The target was a halocyanin domain-containing protein from Halobacteria.

Target sequence: MYKTITSGRGNDYGNENETFDGWLDDVNNYTGVVDKMDVEQPEVVVGAEGNRGSFAFEPAAIKVSRGTTVKWVWTGEGGYHNVVDEGSSFESDLVQEEGSTFTHTFDSSGVYKYACTPHEALGMKGVIVVE

Starting antibody Fv, numbered sequentially along each chain: VH: EVQLVESGGGVVQPGGSLRLSCAASGFTDEASTMHWVRQAPGKGLEWVSVIYYDGSRKYYADSVKGRFSISRDDSKNSLYLQMNSLRTEDTALYYCAKVTYTIDPEAPDGVKTTVVWGQGTTVTVSS VL: QSVLTQPPSASGTPGQRVTISCSGSSSIIRKYVINWYQQLPGTAPKLLIYSIDERASGVPDRFSGSKSGTSASLAISGLQSEDEADYYCAAHIPNSPWVFGGGTKLTVL

Backbone model:
Amino acid sequence: MYKTITSGRGNDYGNENETFDGWLDDVNNYTGVVDKMDVEQPEVVVGAEGNRGSFAFEPAAIKVSRGTTVKWVWTGEGGYHNVVDEGSSFESDLVQEEGSTFTHTFDSSGVYKYACTPHEALGMKGVIVVE
Amino acid sequence: EVQLVESGGGVVQPGGSLRLSCAASGFTDEASTMHWVRQAPGKGLEWVSVIYYDGSRKYYADSVKGRFSISRDDSKNSLYLQMNSLRTEDTALYYCAKVTYTIDPEAPDGVKTTVVWGQGTTVTVSS
Amino acid sequence: QSVLTQPPSASGTPGQRVTISCSGSSSIIRKYVINWYQQLPGTAPKLLIYSIDERASGVPDRFSGSKSGTSASLAISGLQSEDEADYYCAAHIPNSPWVFGGGTKLTVL
């Protein structure tokens, strides 16, 4: 298994987690990039427990194949959340209702850094690695 | 308790430069964003710029992009706005503001937002 | 012209309920947090409502926020003379954390 793509950092000696130029440094539920390349529609939980509340995307980082549709699913916890790409390639509505969903299909390889804009400063951030 | 005091305003001709400062008491290790917001005489509020808690992400209003530069110096608890190539439409009262997010179990969603504003410093650009 | 549109003025008498609207495109209102700020004459603004409907610390419960469709609203019940101020809605849009509405001058008659 090859290492995941990291944007802007060199090799981290003794560090098992990608840092994505520090994007996930303050994300306390980040434990590594979860490999979802063989999953037809991976899911990410919105409003998962993390970052001292219901302020997490779980998993915080996933790796998917080009052409994969990722589905974000709201818990209804932590108030209003959205899913917003730093590069503006995807933006969900701002919703709070349990069971709400948002999908995006990733056709281009790369690293997609995203956040919940009202809770970004608390660490509500994620990454999609597309290969 | 955070208090913000702006300084560095003044009168300058078009094409000139000014550097605004915002001194903050009570900078903490809490995640926060720092902003400049301006208000032209008799007009509404206009957001100018933000610098994020990581110190590297900076965003600007289109009206000032390429002319203004925001920075912070945490060792001095200070926020700065370097304003170059000033125009008459930049005439305004300039506020700094700090947005802080605090975990609060008694809040309905578990988080409280606080925004602290300074008193503003006046910039006048006239020939 | 502001991306967020507010009526330029509103008025009421003491004890009444006043609602101030903040209209934008459906994508802006649907996608982004709307905050409300109060600016008393000659003072800096202060946060009233954050995250659409949460009152800031020290704000009386007669102030409330909501959103519906393409607009957000600030409601003030039990209007008092001290509520005479300018009121601004603001949206957190990517790469521009605060986009302010044009402001509403509230007069208490």

All structures and changes in binding described here were computed, not measured.

Light-chain K31F was expected to lower affinity sharply. In CDR-L1, K31 had formed a salt bridge with target E91 and a backbone hydrogen bond to target N82. The mutant could not be placed reliably on the target, but phenylalanine cannot pair with a carboxylate, so the lost charge was a plausible cause.

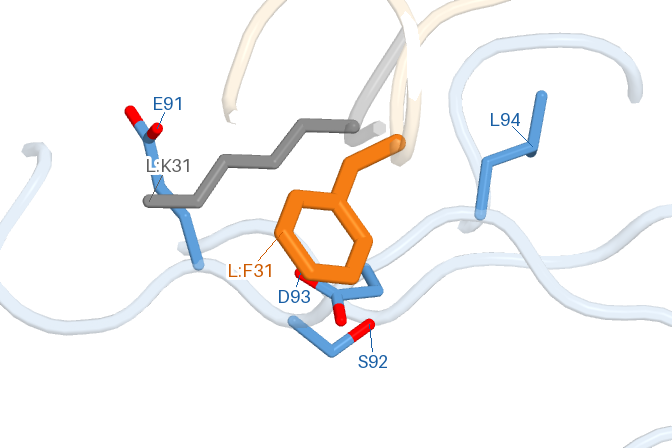
Light-chain K31F, laid onto the earlier pose near target E91, S92, D93 and L94, with the old side chain gray, the new one orange and target residues blue. The close-ups each come from a single predicted structure, whose polar contacts are dashed; the text counts only contacts that most of the models share.

Next came heavy-chain D104Y with light-chain I93L, P94F and N95G, which together improved predicted binding. In CDR-L3, P94 had rested only on target V84, whereas F94 spread across target W23, V84, D85, E86, Y114, A115 and T117. The G95 backbone gained a hydrogen bond to target E120, while light-chain L93 merely grazed the target and heavy-chain Y104 made no lasting contact. The aromatic ring seemed the likeliest contributor, although no edit was tested alone. All four entered the baseline.

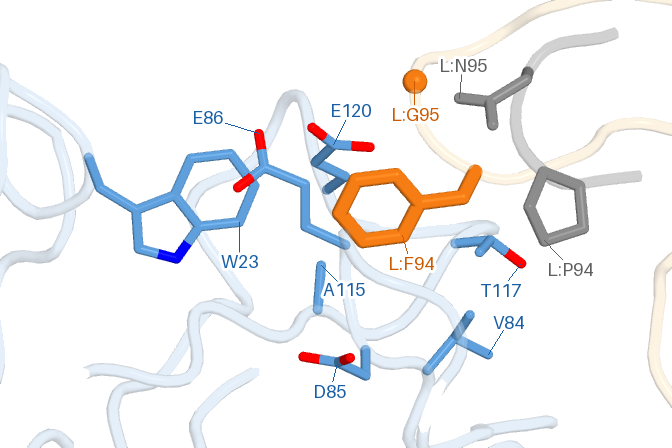
Light-chain P94F and N95G with target W23, V84, D85, E86, A115, T117 and E120.

For light-chain H92K, the verdict was a probable improvement. The CDR-L3 histidine had only brushed target T117, but lysine hydrogen-bonded to that residue's backbone. Its long, flexible side chain presumably brought a donor within reach of the carbonyl. K92 was carried forward.

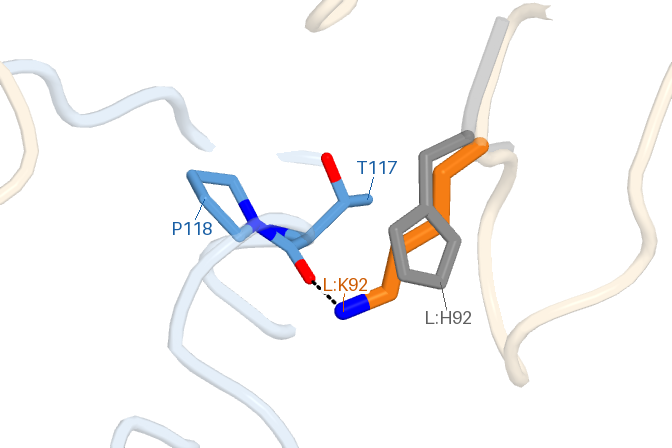
Light-chain H92K beside target T117 and P118.

Heavy-chain I103P was expected to leave affinity essentially intact. In CDR-H3, isoleucine had lain against target F55 and L122; proline kept L122 and exchanged F55 for R52. One compact nonpolar side chain apparently served about as well as another, and the baseline kept I103.

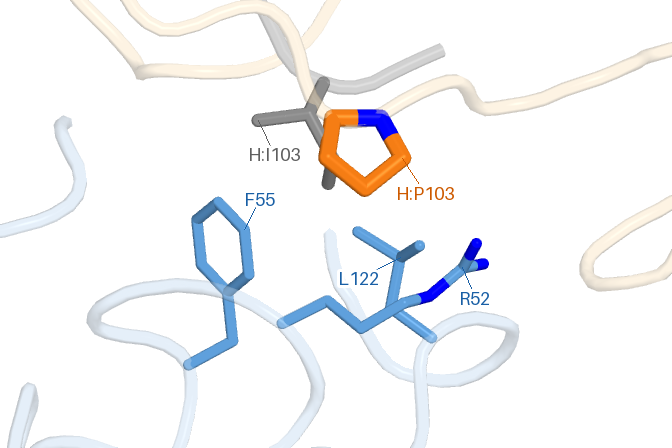
Heavy-chain I103P among target R52, F55 and L122.

Light-chain I52Y, in CDR-L2, worsened predicted binding and was dropped. Isoleucine had packed against target Y80. Tyrosine met target L94 instead, and light-chain V33 lost its own contact there, suggesting that the larger ring intruded on a neighbor's place.

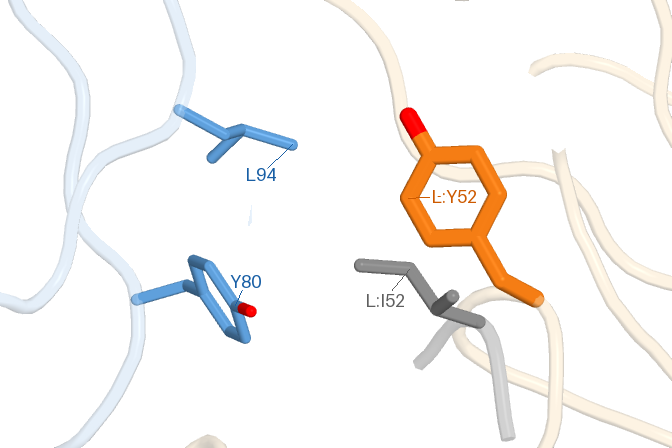
Light-chain I52Y with target Y80 and L94.

Heavy-chain V111D brought a probable large impairment. This CDR-H3 valine had sat against target F55. Aspartate stayed there and also touched target H119, but formed no salt bridge, so the cost of shielding a charge from water may have been the problem. Heavy-chain R57 also lost its packing against target W23. The baseline retained valine.

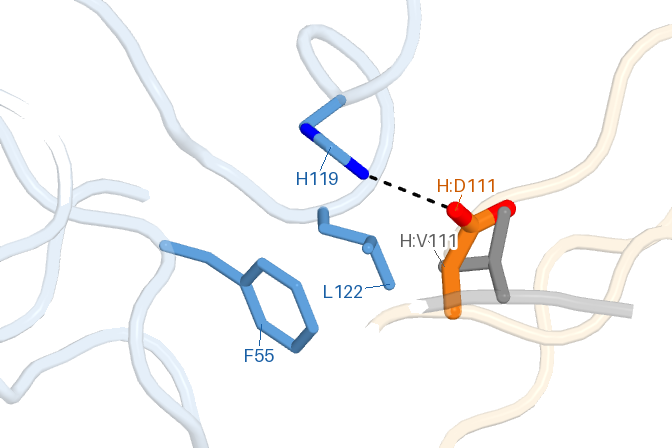
Heavy-chain V111D near target F55, H119 and L122.

Heavy-chain V99E and I103P, combined with light-chain V33L and E54Q, were expected to reduce affinity greatly. P103 contacted target R52, F55 and L122, and L33 preserved valine's contacts with target L94 and P118. Neither heavy-chain 99 nor light-chain 54 engaged the target steadily, before or after. Elsewhere, light-chain K92 lost its hydrogen bond to target T117. Because I103P alone had been neutral, the other edits or the combination were probably responsible, though the contacts did not single one out. None was kept.

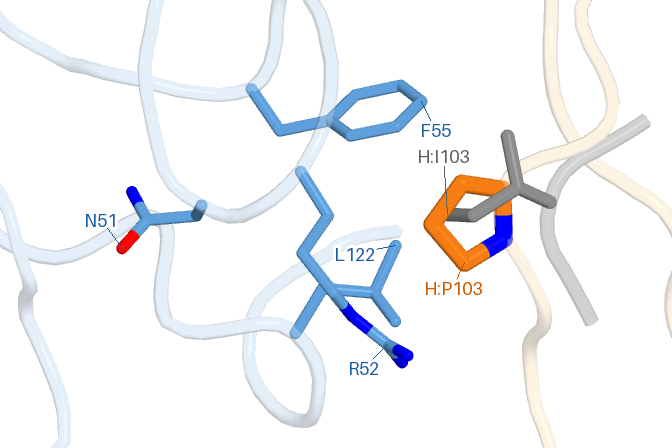
Heavy-chain I103P with target N51, R52, F55 and L122.

The pair heavy-chain Y52D and D109I weakened modelled binding and was set aside. In CDR-H2, Y52 had hydrogen-bonded to target E120; aspartate, shorter and of the same charge as E120, made no steady contact. In CDR-H3, I109 kept the backbone hydrogen bond to target H119 and added packing against P118 and H119. Meanwhile, heavy-chain I103 lost target L122 and light-chain V33 lost target L94. Either edit could have carried the cost.

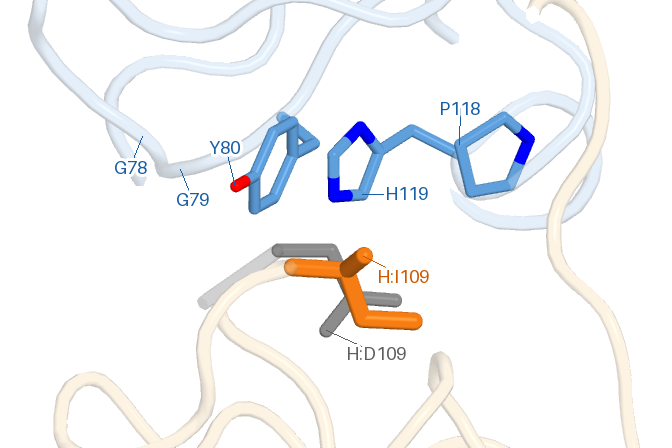
Heavy-chain D109I near target G78, G79, Y80, P118 and H119.

For heavy-chain I103W with D109V, the result was a probable severe impairment. Tryptophan kept isoleucine's contact with target F55 but lost L122. V109 retained the backbone bond to target H119 and gained P118, while light-chain G95 lost its bond to target E120. Tryptophan may have been too bulky where isoleucine and proline had fitted, but this was also another setback involving the removal of D109. The baseline was unchanged.

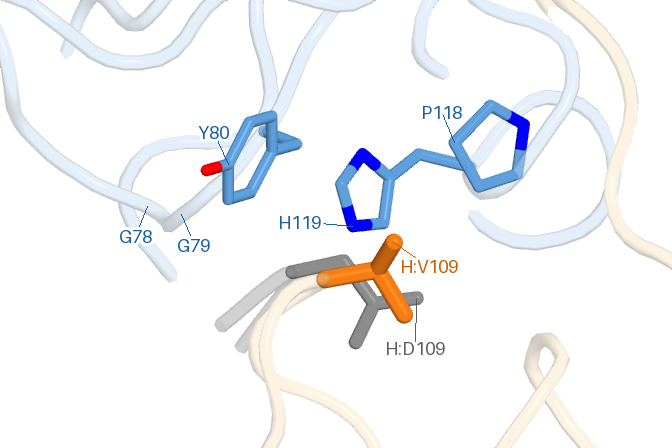
Heavy-chain D109V near target G78, G79, Y80, P118 and H119.

Heavy-chain Y52W was expected to raise affinity. Tyrosine's hydrogen bond to target E120 gave way to tryptophan packing against E120 and A121, and heavy-chain V111 regained contact with target L122. Broad coverage of this helical patch apparently outweighed the hydrogen bond. W52 joined the baseline.

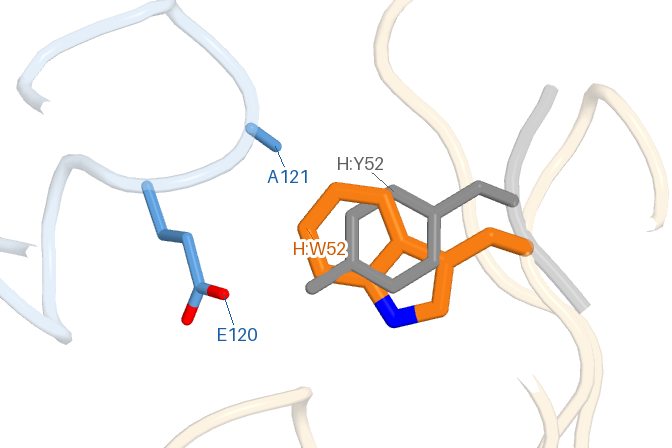
Heavy-chain Y52W beside target E120 and A121.

Heavy-chain P108Y together with light-chain K92A, F94I and G95R made predicted binding much worse. Y108 gained packing and a backbone hydrogen bond with target Y80, where proline had only skimmed G79. However, A92 lost lysine's bond to target T117, I94 covered just V84, E86 and A115 of the former patch, and R95 bonded to the target E86 backbone instead of E120. Dismantling the CDR-L3 contacts likely outweighed any gain, though the blame could not be apportioned. The mutant was discarded.

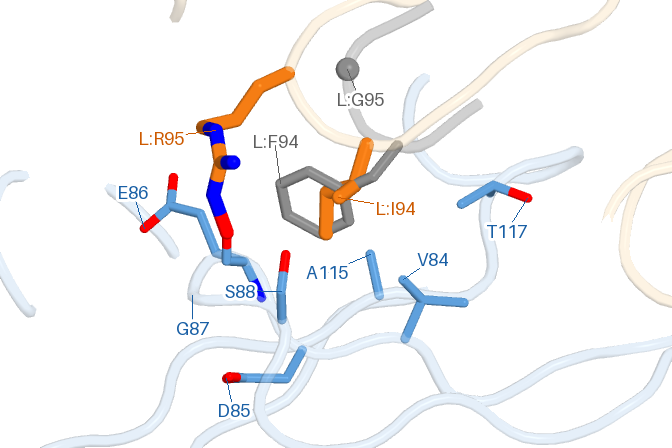
Light-chain F94I and G95R near target V84, D85, E86, A115 and T117.

Heavy-chain E30D with light-chain P97R gave a probable improvement, and both were adopted. Neither position, in CDR-H1 and CDR-L3 respectively, touched the target steadily before or after, so the contacts did not explain the gain.

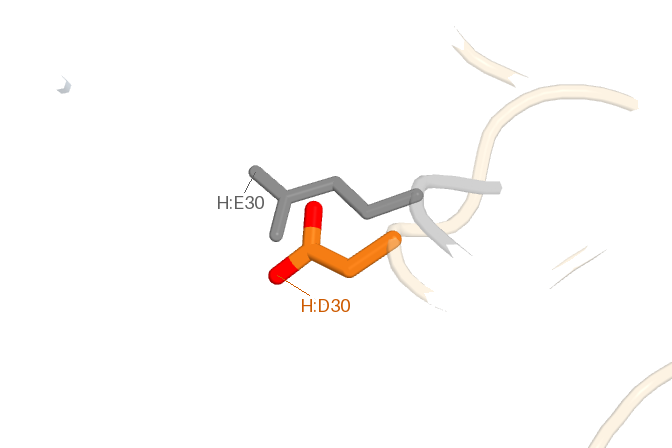
Heavy-chain E30D, with no target residue close enough to be drawn.

Light-chain R30E was expected to leave affinity about the same. The CDR-L1 arginine had packed against target D93 and formed a salt bridge with it. Glutamate gave up both but preserved the backbone-to-backbone hydrogen bond with target L94. Tolerance of a charge reversal suggested that this salt bridge contributed little. The baseline kept R30.

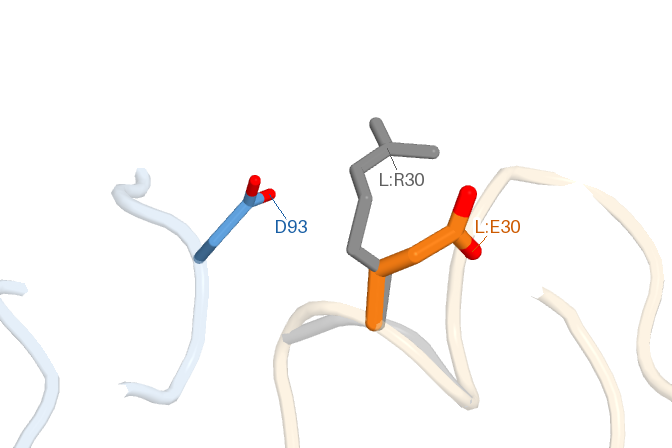
Light-chain R30E beside target D93.

Light-chain L93M made little difference to predicted binding. Leucine and methionine each only brushed target T117, so this CDR-L3 side chain probably had little to offer the interface directly. L93 stayed.

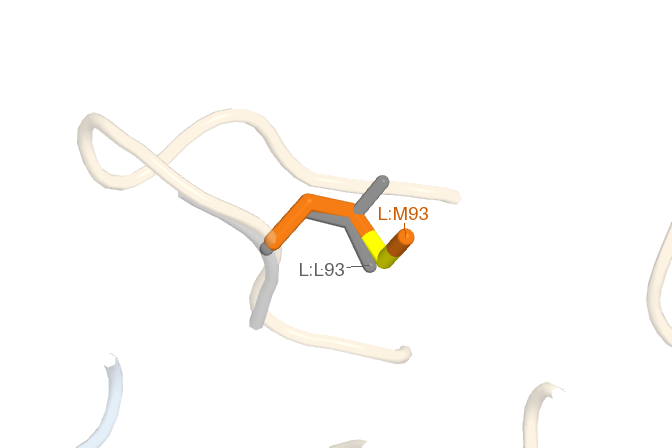
Light-chain L93M, with no target residue close enough to be drawn.

The best design carried heavy-chain E30D, Y52W and D104Y with light-chain H92K, I93L, P94F, N95G and P97R. It was predicted to bind far better than the start, with a confidently modelled interface.

Final sequence: VH: EVQLVESGGGVVQPGGSLRLSCAASGFTDDASTMHWVRQAPGKGLEWVSVIWYDGSRKYYADSVKGRFSISRDDSKNSLYLQMNSLRTEDTALYYCAKVTYTIYPEAPDGVKTTVVWGQGTTVTVSS VL: QSVLTQPPSASGTPGQRVTISCSGSSSIIRKYVINWYQQLPGTAPKLLIYSIDERASGVPDRFSGSKSGTSASLAISGLQSEDEADYYCAAKLFGSRWVFGGGTKLTVL

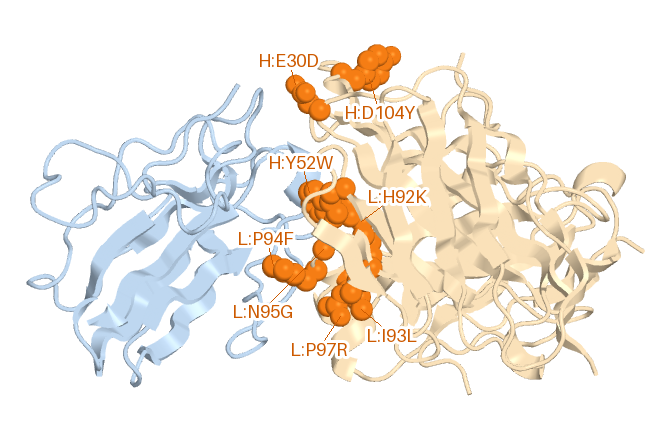
The final complex, with the target pale blue, the binder pale orange and side chains that differ from the start as orange spheres.

Overall, the predictions favored a large aromatic at heavy-chain 52, over target E120 and A121, and lysines at light-chain 31 and 92, facing target E91 and the T117 and P118 backbone respectively. They also favored phenylalanine at light-chain 94, across the target patch around W23, V84 and A115, with glycine at 95, although these were tested only alongside other edits. Compact nonpolar side chains suited heavy-chain 103 and 111, against target F55 and L122, and light-chain 52, against target Y80. Light-chain 30 and 93 tolerated the changes tried.

The predictions disfavored phenylalanine at light-chain 31, tyrosine at light-chain 52 and aspartate at heavy-chain 111. Less certainly, since the evidence came from combined edits, they argued against an acid at heavy-chain 52, great bulk at heavy-chain 103, and replacing heavy-chain D109 with a branched hydrophobic residue.